# Fitting a minibinder to a helical site on a DUF2007 protein

How do you cover a greasy patch without stranding the polar groups around it? On this target, a DUF2007 domain-containing protein from Actinomycetes, helices display leucine and isoleucine beside acidic side chains, and one helix ends in a short loop. Burying hydrocarbon is generally favorable, but polar groups that lose their water need new partners.

The target sequence: MDVVSVAVVNSRTEADLIAGLLRSHGLKVGVSADDAGGQEPQLQLQGVHVLVAATDEAVARRILAQP

The starting minibinder, 94 residues long: DPDAERWALLVRNVADPNRRMVFFLALRSDGSATLSDRNGTLFDAERNDDGTVTLRLTFEGRTWEVTIPLREGAFLTVTDDGASISVFAQREPN

Here is the predicted structure of the unmutated complex.
Amino acid sequence: MDVVSVAVVNSRTEADLIAGLLRSHGLKVGVSADDAGGQEPQLQLQGVHVLVAATDEAVARRILAQP
Amino acid sequence: DPDAERWALLVRNVADPNRRMVFFLALRSDGSATLSDRNGTLFDAERNDDGTVTLRLTFEGRTWEVTIPLREGAFLTVTDDGASISVFAQREPN
Repeated sequence: MDVVSVAVVNSRTEADLIAGLLRSHGLKVGVSADDAGGQEPQLQLQGVHVLVAATDEAVARRILAQP
Repeated sequence: DPDAERWALLVRNVADPNRRMVFFLALRSDGSATLSDRNGTLFDAERNDDGTVTLRLTFEGRTWEVTIPLREGAFLTVTDDGASISVFAQREPN
């Protein structure tokens, strides 16, 4: 399953809050710190990533754009 | 206080939700409440008899008064003088 980053933030707490918001709308969401092995190419970017399935990217971005 | 309930709050500007801030709320076993930002700045918080908490926080240079029910995933929008914020609450693990 391909995943994409829909938010990059400086703290795990902020990432968990964003993930919680997306999950409250029914999405399956990962946080990059949960998968921290240092070997994922997309995790070379600075910060804590909020990850969704590629098929959920548009919905996730719409949820985040509309409080 | 090992029995304290700890909550994180995501406060966002409704007109531009990328403008956001995290607050931390601790509800202590003695009935008191502490609200802070990531730098440790303290804000007013008061537990109400009905299970809500009233918060007075500063976000983007304005003071906001927010009364929110404390349950996992609680969400509300507050409008004041033409501006709006949203508040999303999530319980933190001990």

All structures and outcomes here are computed, not measured, with each effect judged by comparing predicted interfaces. Every design mutates the incumbent, meaning the best binder so far.

## Pro17→Ile + Ser86→Ile

The binder's loop residue Pro17 rests against target Pro67, which Ser86 on strand 8 just grazes. What happens if both become isoleucine?

The pair is predicted to be very harmful, so the starting design stays. Ile17 lies against target Leu64 and forms a backbone hydrogen bond with it, while Ile86 finds no lasting contact. Binder Arg12 gains contacts with target Ile63 and Leu64, but binder Arg12, Val14 and Phe75 all lose target Pro67. The gains apparently do not repay that loss.

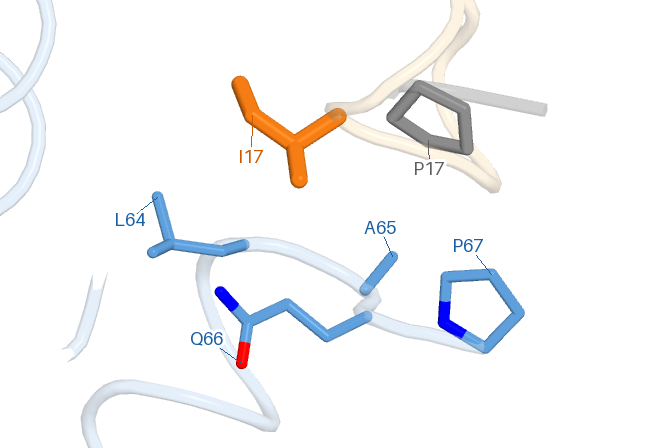
Pro17→Ile near target Leu64 through Pro67, with the old side chain gray, the new one orange and target residues blue. Only one of the repeated predictions is pictured each time, with dashes for its possible hydrogen bonds; the discussion ignores those that don't recur across predictions.

## Leu10→Ile + Glu92→Asn

Binder Leu10, on strand 1, meets target Leu17, and loop residue Glu92 brushes target Thr13. How do isoleucine and asparagine fare in their places?

Together they are predicted to be severely harmful, and the binder can no longer be placed reliably. Isoleucine branches nearer the backbone and may fit target Leu17 poorly, though the loop mutation could also be responsible.

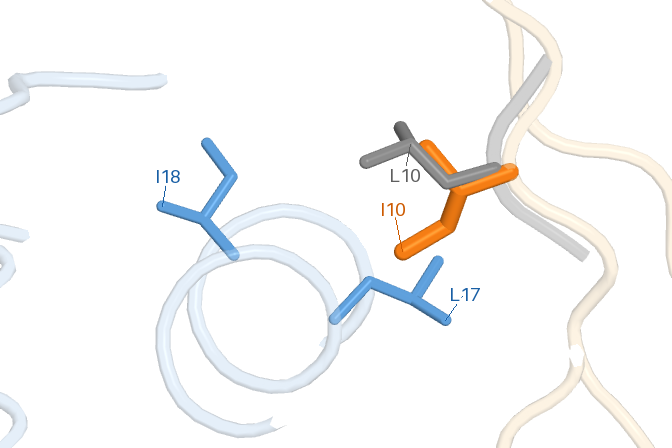
Leu10→Ile, laid onto the incumbent's pose, with target Leu17 and Ile18.

## Phe24→Val + Arg38→Asn

On binder strand 2, Phe24 leans against target Thr13, while loop residue Arg38 skims target Ser11. What comes of shrinking them to valine and asparagine?

This is predicted to be helpful, and the design becomes the incumbent. Neither new residue holds a steady target contact, but binder Pro17 now meets target Ala65. Less bulk may let the binder settle more comfortably, although neither mutation can be credited alone.

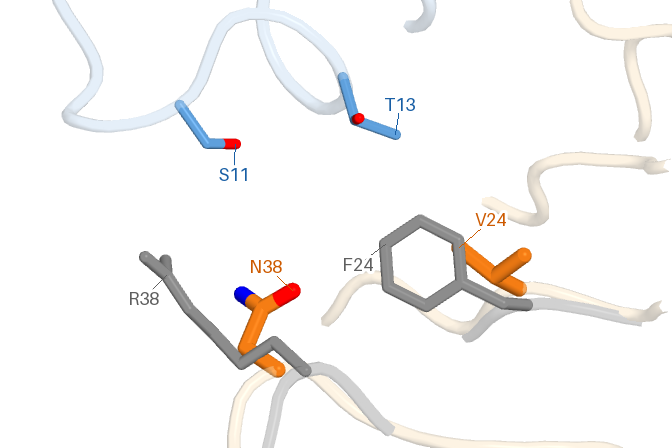
Phe24→Val + Arg38→Asn with target Ser11 and Thr13.

## Pro17→Ile

With binder Pro17 now against target Ala65, what does isoleucine do there by itself?

The mutation is predicted to be strongly harmful. Ile17 contacts target Leu64 instead, and binder Val14 loses target Pro67, though binder Arg20 and Phe75 gain packing against target Glu14 and Leu21, respectively. Proline restricts the backbone, so it may hold this loop in a shape that suits the target's tail.

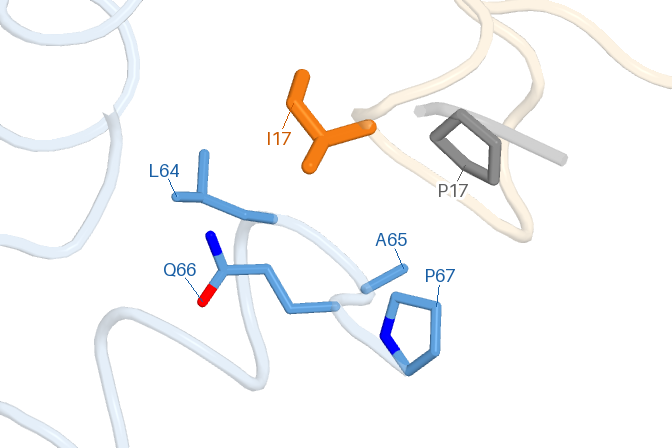
Pro17→Ile beside target Leu64, Ala65, Gln66 and Pro67.

## Val22→Arg

Val22, on binder strand 2, sits against target Glu14 and Leu17. How does a positively charged arginine suit these neighbors?

It is predicted to be very harmful, leaving no trustworthy model of the complex. Despite the nearby acid, this spot probably has room only for a compact side chain that can lie against leucine.

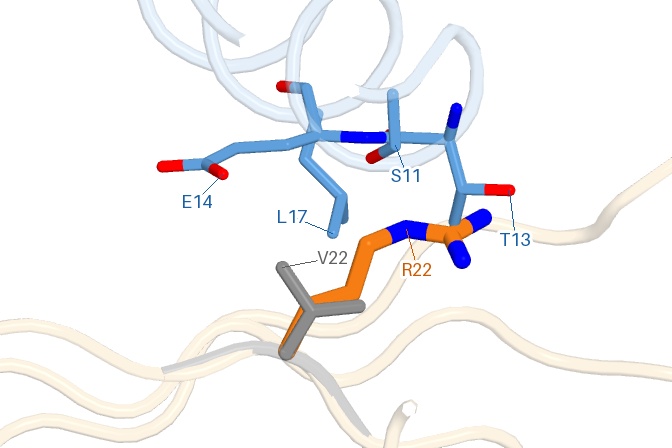
Val22→Arg, overlaid on the incumbent's pose, near target Thr13, Glu14 and Leu17.

## Pro17→Asn

Suppose binder Pro17, the loop's contact with target Ala65, becomes a small, polar asparagine. What follows?

The predicted effect is highly harmful. Like isoleucine, Asn17 moves to target Leu64, while binder Arg20 picks up target Ile18 and binder Phe75 picks up target Leu21. Since polar and greasy replacements behave alike, proline's ring geometry is probably what matters.

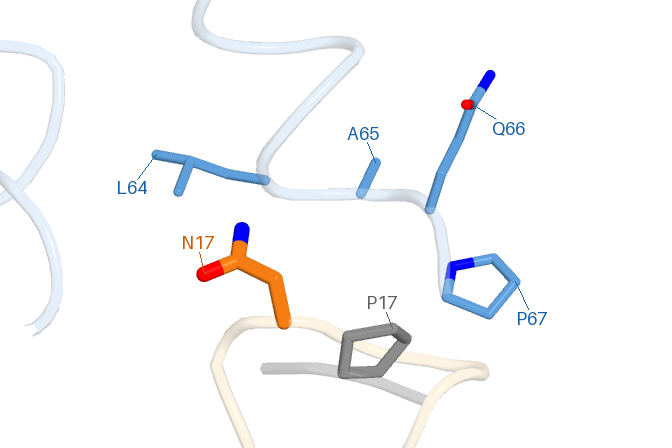
Pro17→Asn beside target Leu64 through Pro67.

## Ala8→Leu + Phe88→His

Binder Ala8 on strand 1 touches target Leu17, and Phe88 on strand 8 covers target Leu17, Gly20 and Leu21. What if the alanine grows to leucine and the ring becomes histidine?

The combination is predicted to be very harmful, and no dependable binding arrangement emerges. Leucine may crowd the site, histidine may be too polar for it, or both.

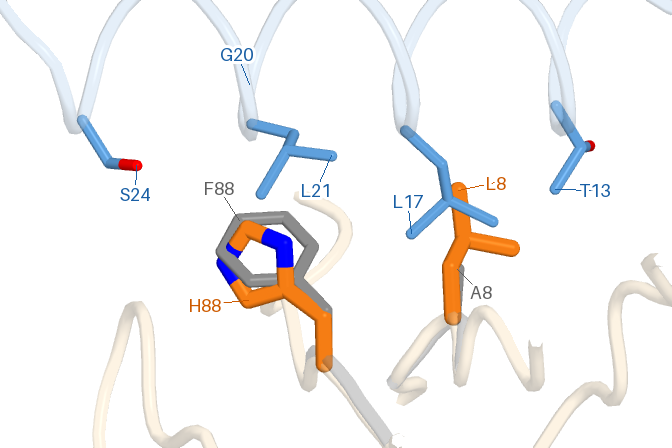
Ala8→Leu + Phe88→His, laid onto the incumbent's pose, around target Leu17, Gly20 and Leu21.

## Arg20→Gln

Binder Arg20, on strand 2, forms a salt bridge with target Glu14. Can glutamine, which also donates hydrogen bonds, stand in?

The swap is predicted to be severely harmful, and the binder's position becomes uncertain. Glutamine is shorter and neutral, which suggests that arginine's charge, reach or both are needed here.

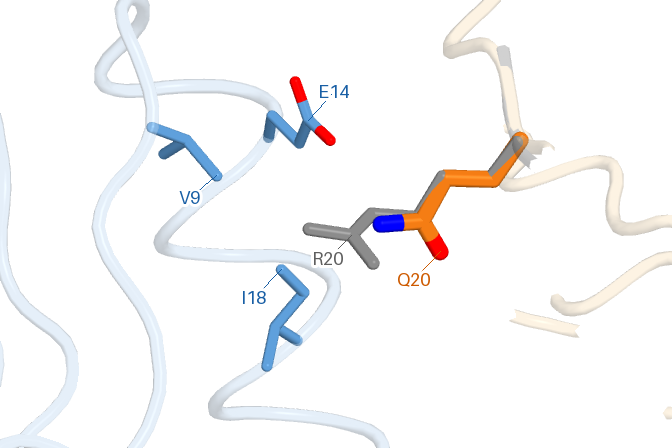
Arg20→Gln, overlaid on the incumbent's pose, with target Val9, Glu14 and Ile18.

## Leu9→Val

Leu9, on binder strand 1, makes only glancing contact with target Leu17. Does trimming it to valine matter?

It is predicted to be very harmful, with no reliable placement of the binder. So faint a contact does not explain the result. Perhaps this leucine supports the binder's own fold.

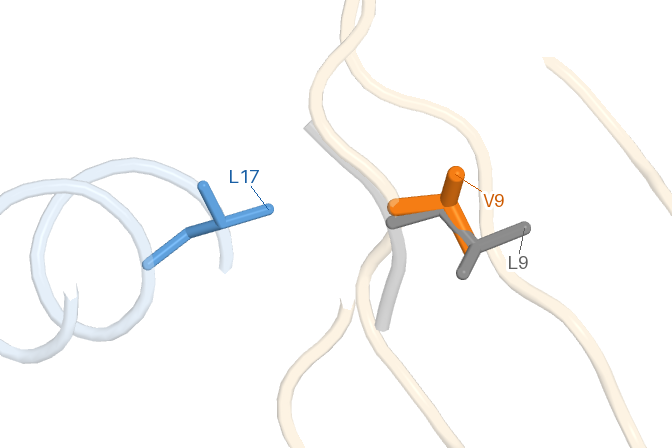
Leu9→Val with target Leu17.

## Ser86→Val

Binder Ser86, on strand 8, hardly reaches target Pro67. What does a nonpolar valine do there?

By prediction it is strongly harmful, and the complex loses its well-defined arrangement. Valine branches close to the backbone, as does the isoleucine tried here earlier. That bulk or the missing hydroxyl may be the trouble, but the contacts cannot say.

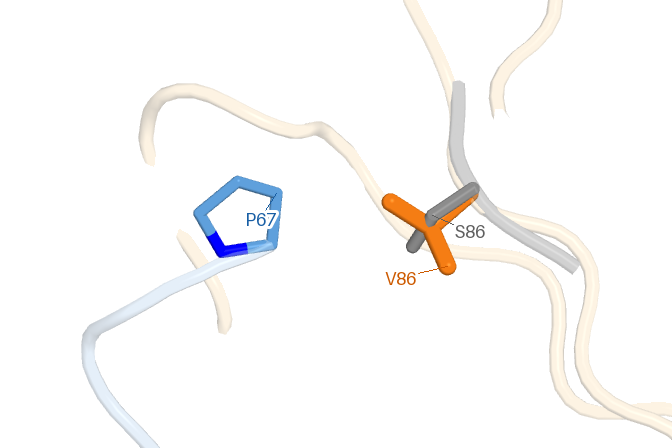
Ser86→Val, superimposed on the incumbent's pose, near target Pro67.

## Ala4→Gly + Arg20→Ile

Ala4 lies in a binder loop with no regular target contact, while binder Arg20 pairs with target Glu14. How does a design with glycine and isoleucine at these positions compare?

These mutations are predicted to be highly harmful, and no convincing complex forms. Losing the salt bridge is the likely cause, given the glutamine result, though glycine could also loosen its loop.

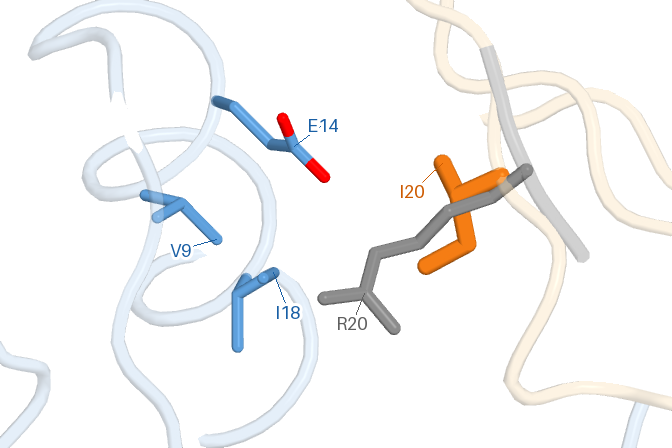
Arg20→Ile, laid onto the incumbent's pose, with target Val9, Glu14 and Ile18.

## Ala8→Tyr + Pro17→Tyr

Binder Ala8 contacts target Leu17, and binder Pro17 contacts target Ala65. What results from a broad tyrosine ring at each?

The two rings are predicted to be very harmful, leaving the binding geometry unresolved. Replacing the proline is costly in the other designs and may suffice here. Tyrosine may also overfill the alanine's space.

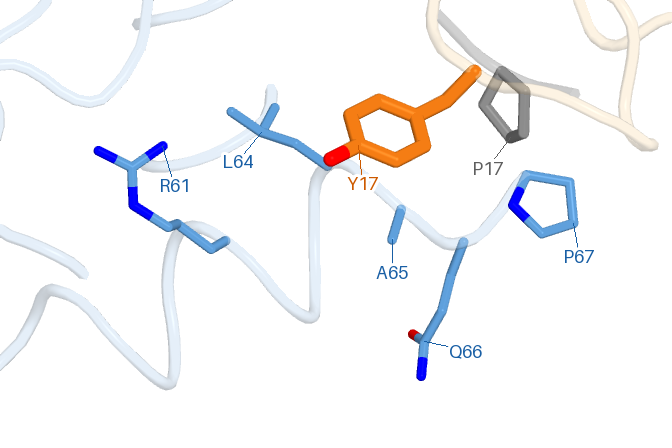
Pro17→Tyr, overlaid on the incumbent's pose, near target Arg61 and Leu64 through Pro67.

## Val22→Gln + Gln90→Asn

Binder Val22 lies against target Glu14 and Leu17, and Gln90 on strand 8 hydrogen-bonds to the backbone of target Asp16. What if they become glutamine and asparagine?

A severely harmful effect is predicted, with no credible docking of the chains. Glutamine puts a polar group beside target Leu17, and asparagine may fall short of the backbone. Either could account for it.

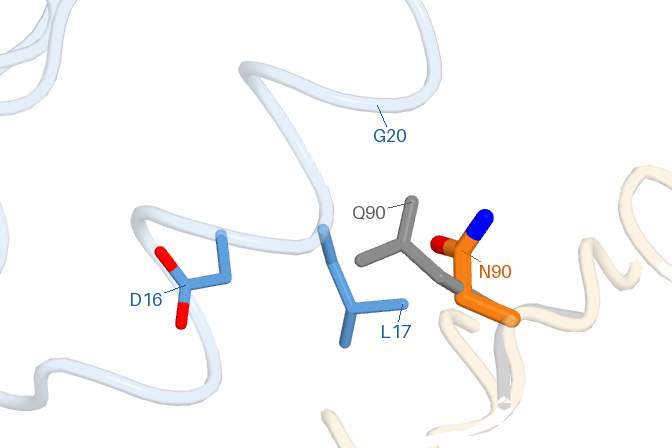
Gln90→Asn, superimposed on the incumbent's pose, with target Asp16, Leu17 and Gly20.

## Phe88→Met

Binder Phe88 spans target Leu17, Gly20 and Leu21. Can methionine, also hydrophobic, do the same job?

This mutation is predicted to be very harmful, and the binder finds no clear seat. Glycine leaves a hollow in a helix surface, and a flat, nonpolar ring plausibly fills it better than flexible methionine or the more polar histidine.

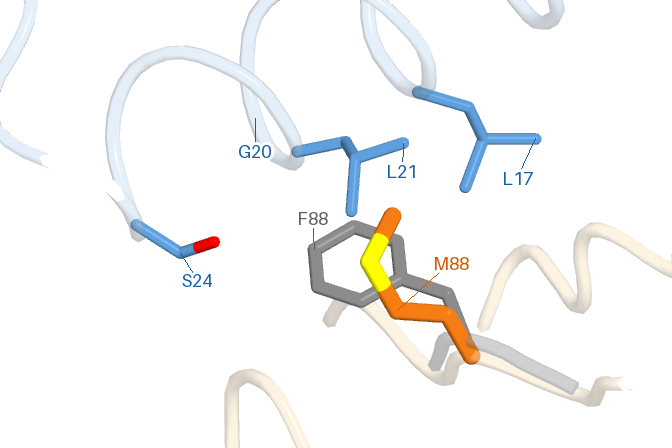
Phe88→Met, laid onto the incumbent's pose, with target Leu17, Gly20, Leu21 and Ser24.

## Val14→Trp + Arg20→Leu

The binder's loop residue Val14 touches target Pro67, and its Arg20 bridges to target Glu14. What do tryptophan and leucine, a greasier pair, bring?

They are predicted to be strongly harmful, and the resulting pose is too uncertain to read. This fits the other designs that lack the salt bridge, so it tells us little about tryptophan itself.

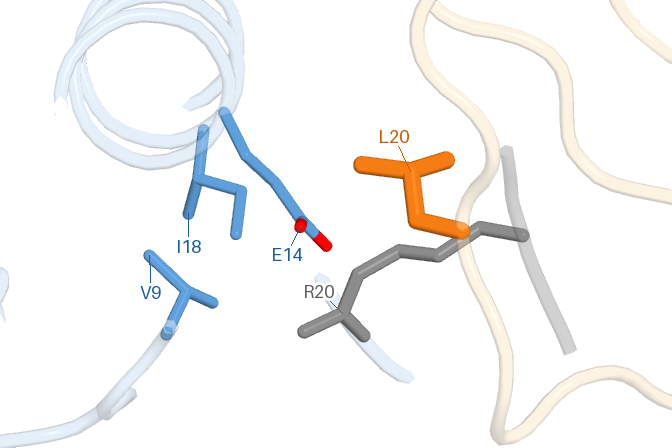
Arg20→Leu, overlaid on the incumbent's pose, with target Val9, Glu14 and Ile18.

## Val14→Ala

What if binder Val14, resting against target Pro67, instead shrinks to alanine?

The smaller residue is predicted to be helpful, and this design takes over as incumbent. Ala14 only brushes target Pro67, so added contact does not explain the gain. A lone methyl group may let the loop sit with less strain.

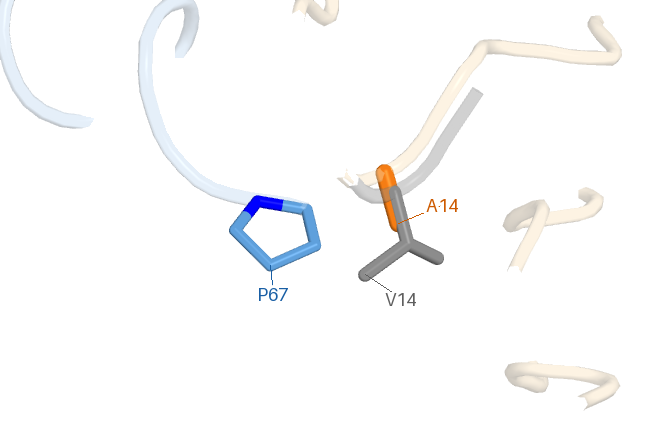
Val14→Ala beside target Pro67.

## Phe75→Asn

In the incumbent, Phe75 on strand 7 lies against target Leu21 and Pro67. What does exchanging its ring for asparagine do?

The exchange is predicted to be harmless, leaving things about the same, and it is not carried forward. Asn75 scarcely meets target Leu21, but binder Arg12 and Ser86 now press against target Pro67, which may make up for the ring.

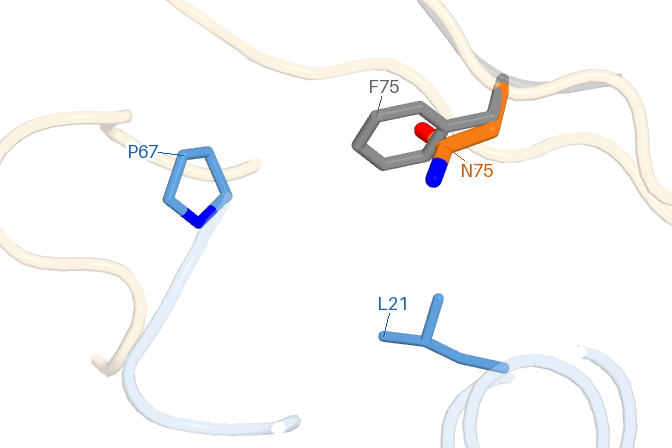
Phe75→Asn with target Leu21 and Pro67.

## Gln90→Asn + Glu92→Leu

Binder Gln90 hydrogen-bonds to the backbone of target Asp16 and lies along target Leu17, while binder Glu92 grazes target Thr13. How do asparagine and leucine serve instead?

The pair is predicted to be very harmful, with no dependable pose. Both designs carrying Asn90 fare poorly, hinting that glutamine's length matters, but so do both that replace Glu92. Neither position is tested alone.

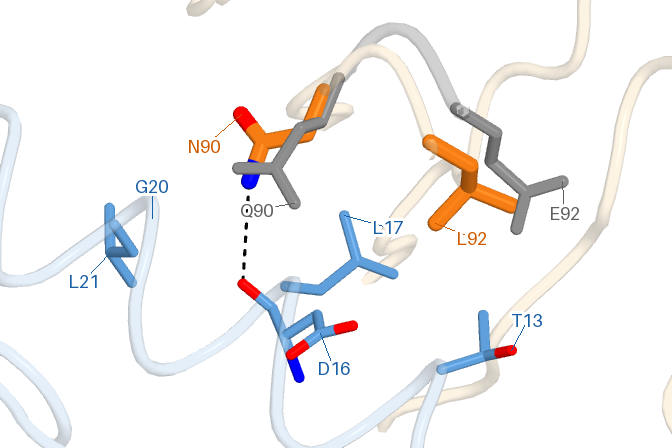
Gln90→Asn + Glu92→Leu near target Thr13, Asp16 and Leu17.

## What this target wants from a binder

The best design carries Phe24→Val + Arg38→Asn + Val14→Ala, and its predicted interface is confident and far better than the starting one.

Its sequence: DPDAERWALLVRNAADPNRRMVFVLALRSDGSATLSDNNGTLFDAERNDDGTVTLRLTFEGRTWEVTIPLREGAFLTVTDDGASISVFAQREPN

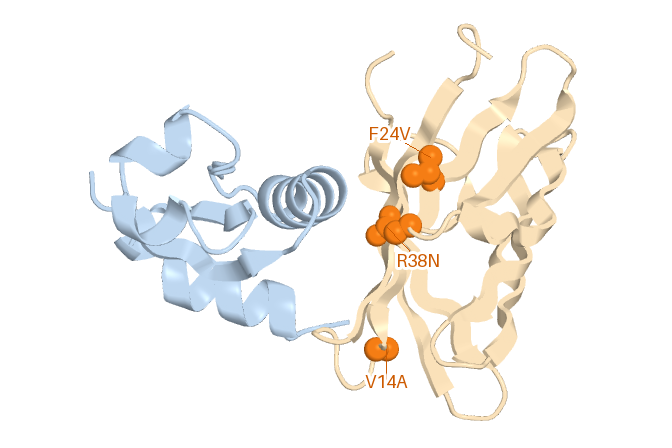
The whole final complex, with the target pale blue, the binder pale orange and the mutated side chains Ala14, Val24 and Asn38 as orange spheres.

The predictions favor a nonpolar strand surface around target Leu17, made of binder Ala8, Leu10 and a compact Val22, with the aromatic Phe88 extending over target Gly20 and Leu21. Polar contacts frame it. A long, positive Arg20 on the binder pairs with target Glu14, binder Gln90 reaches the backbone of target Asp16, and binder Arg12, never mutated, hydrogen-bonds to the backbone of target Leu64 and Gln66.

Near the target's tail, they favor a rigid proline at binder position 17, a small alanine at 14 and serine at 86, while position 75 accepts asparagine as well as phenylalanine. They also favor the smaller pair at binder positions 24 and 38, even at the cost of a contact.

The predictions argue against removing the salt bridge, replacing binder Pro17 or Phe88, or bringing bulky polar groups against target Leu17. They also warn against treating a faint contact as permission to mutate, as binder Leu9 and Ser86 show.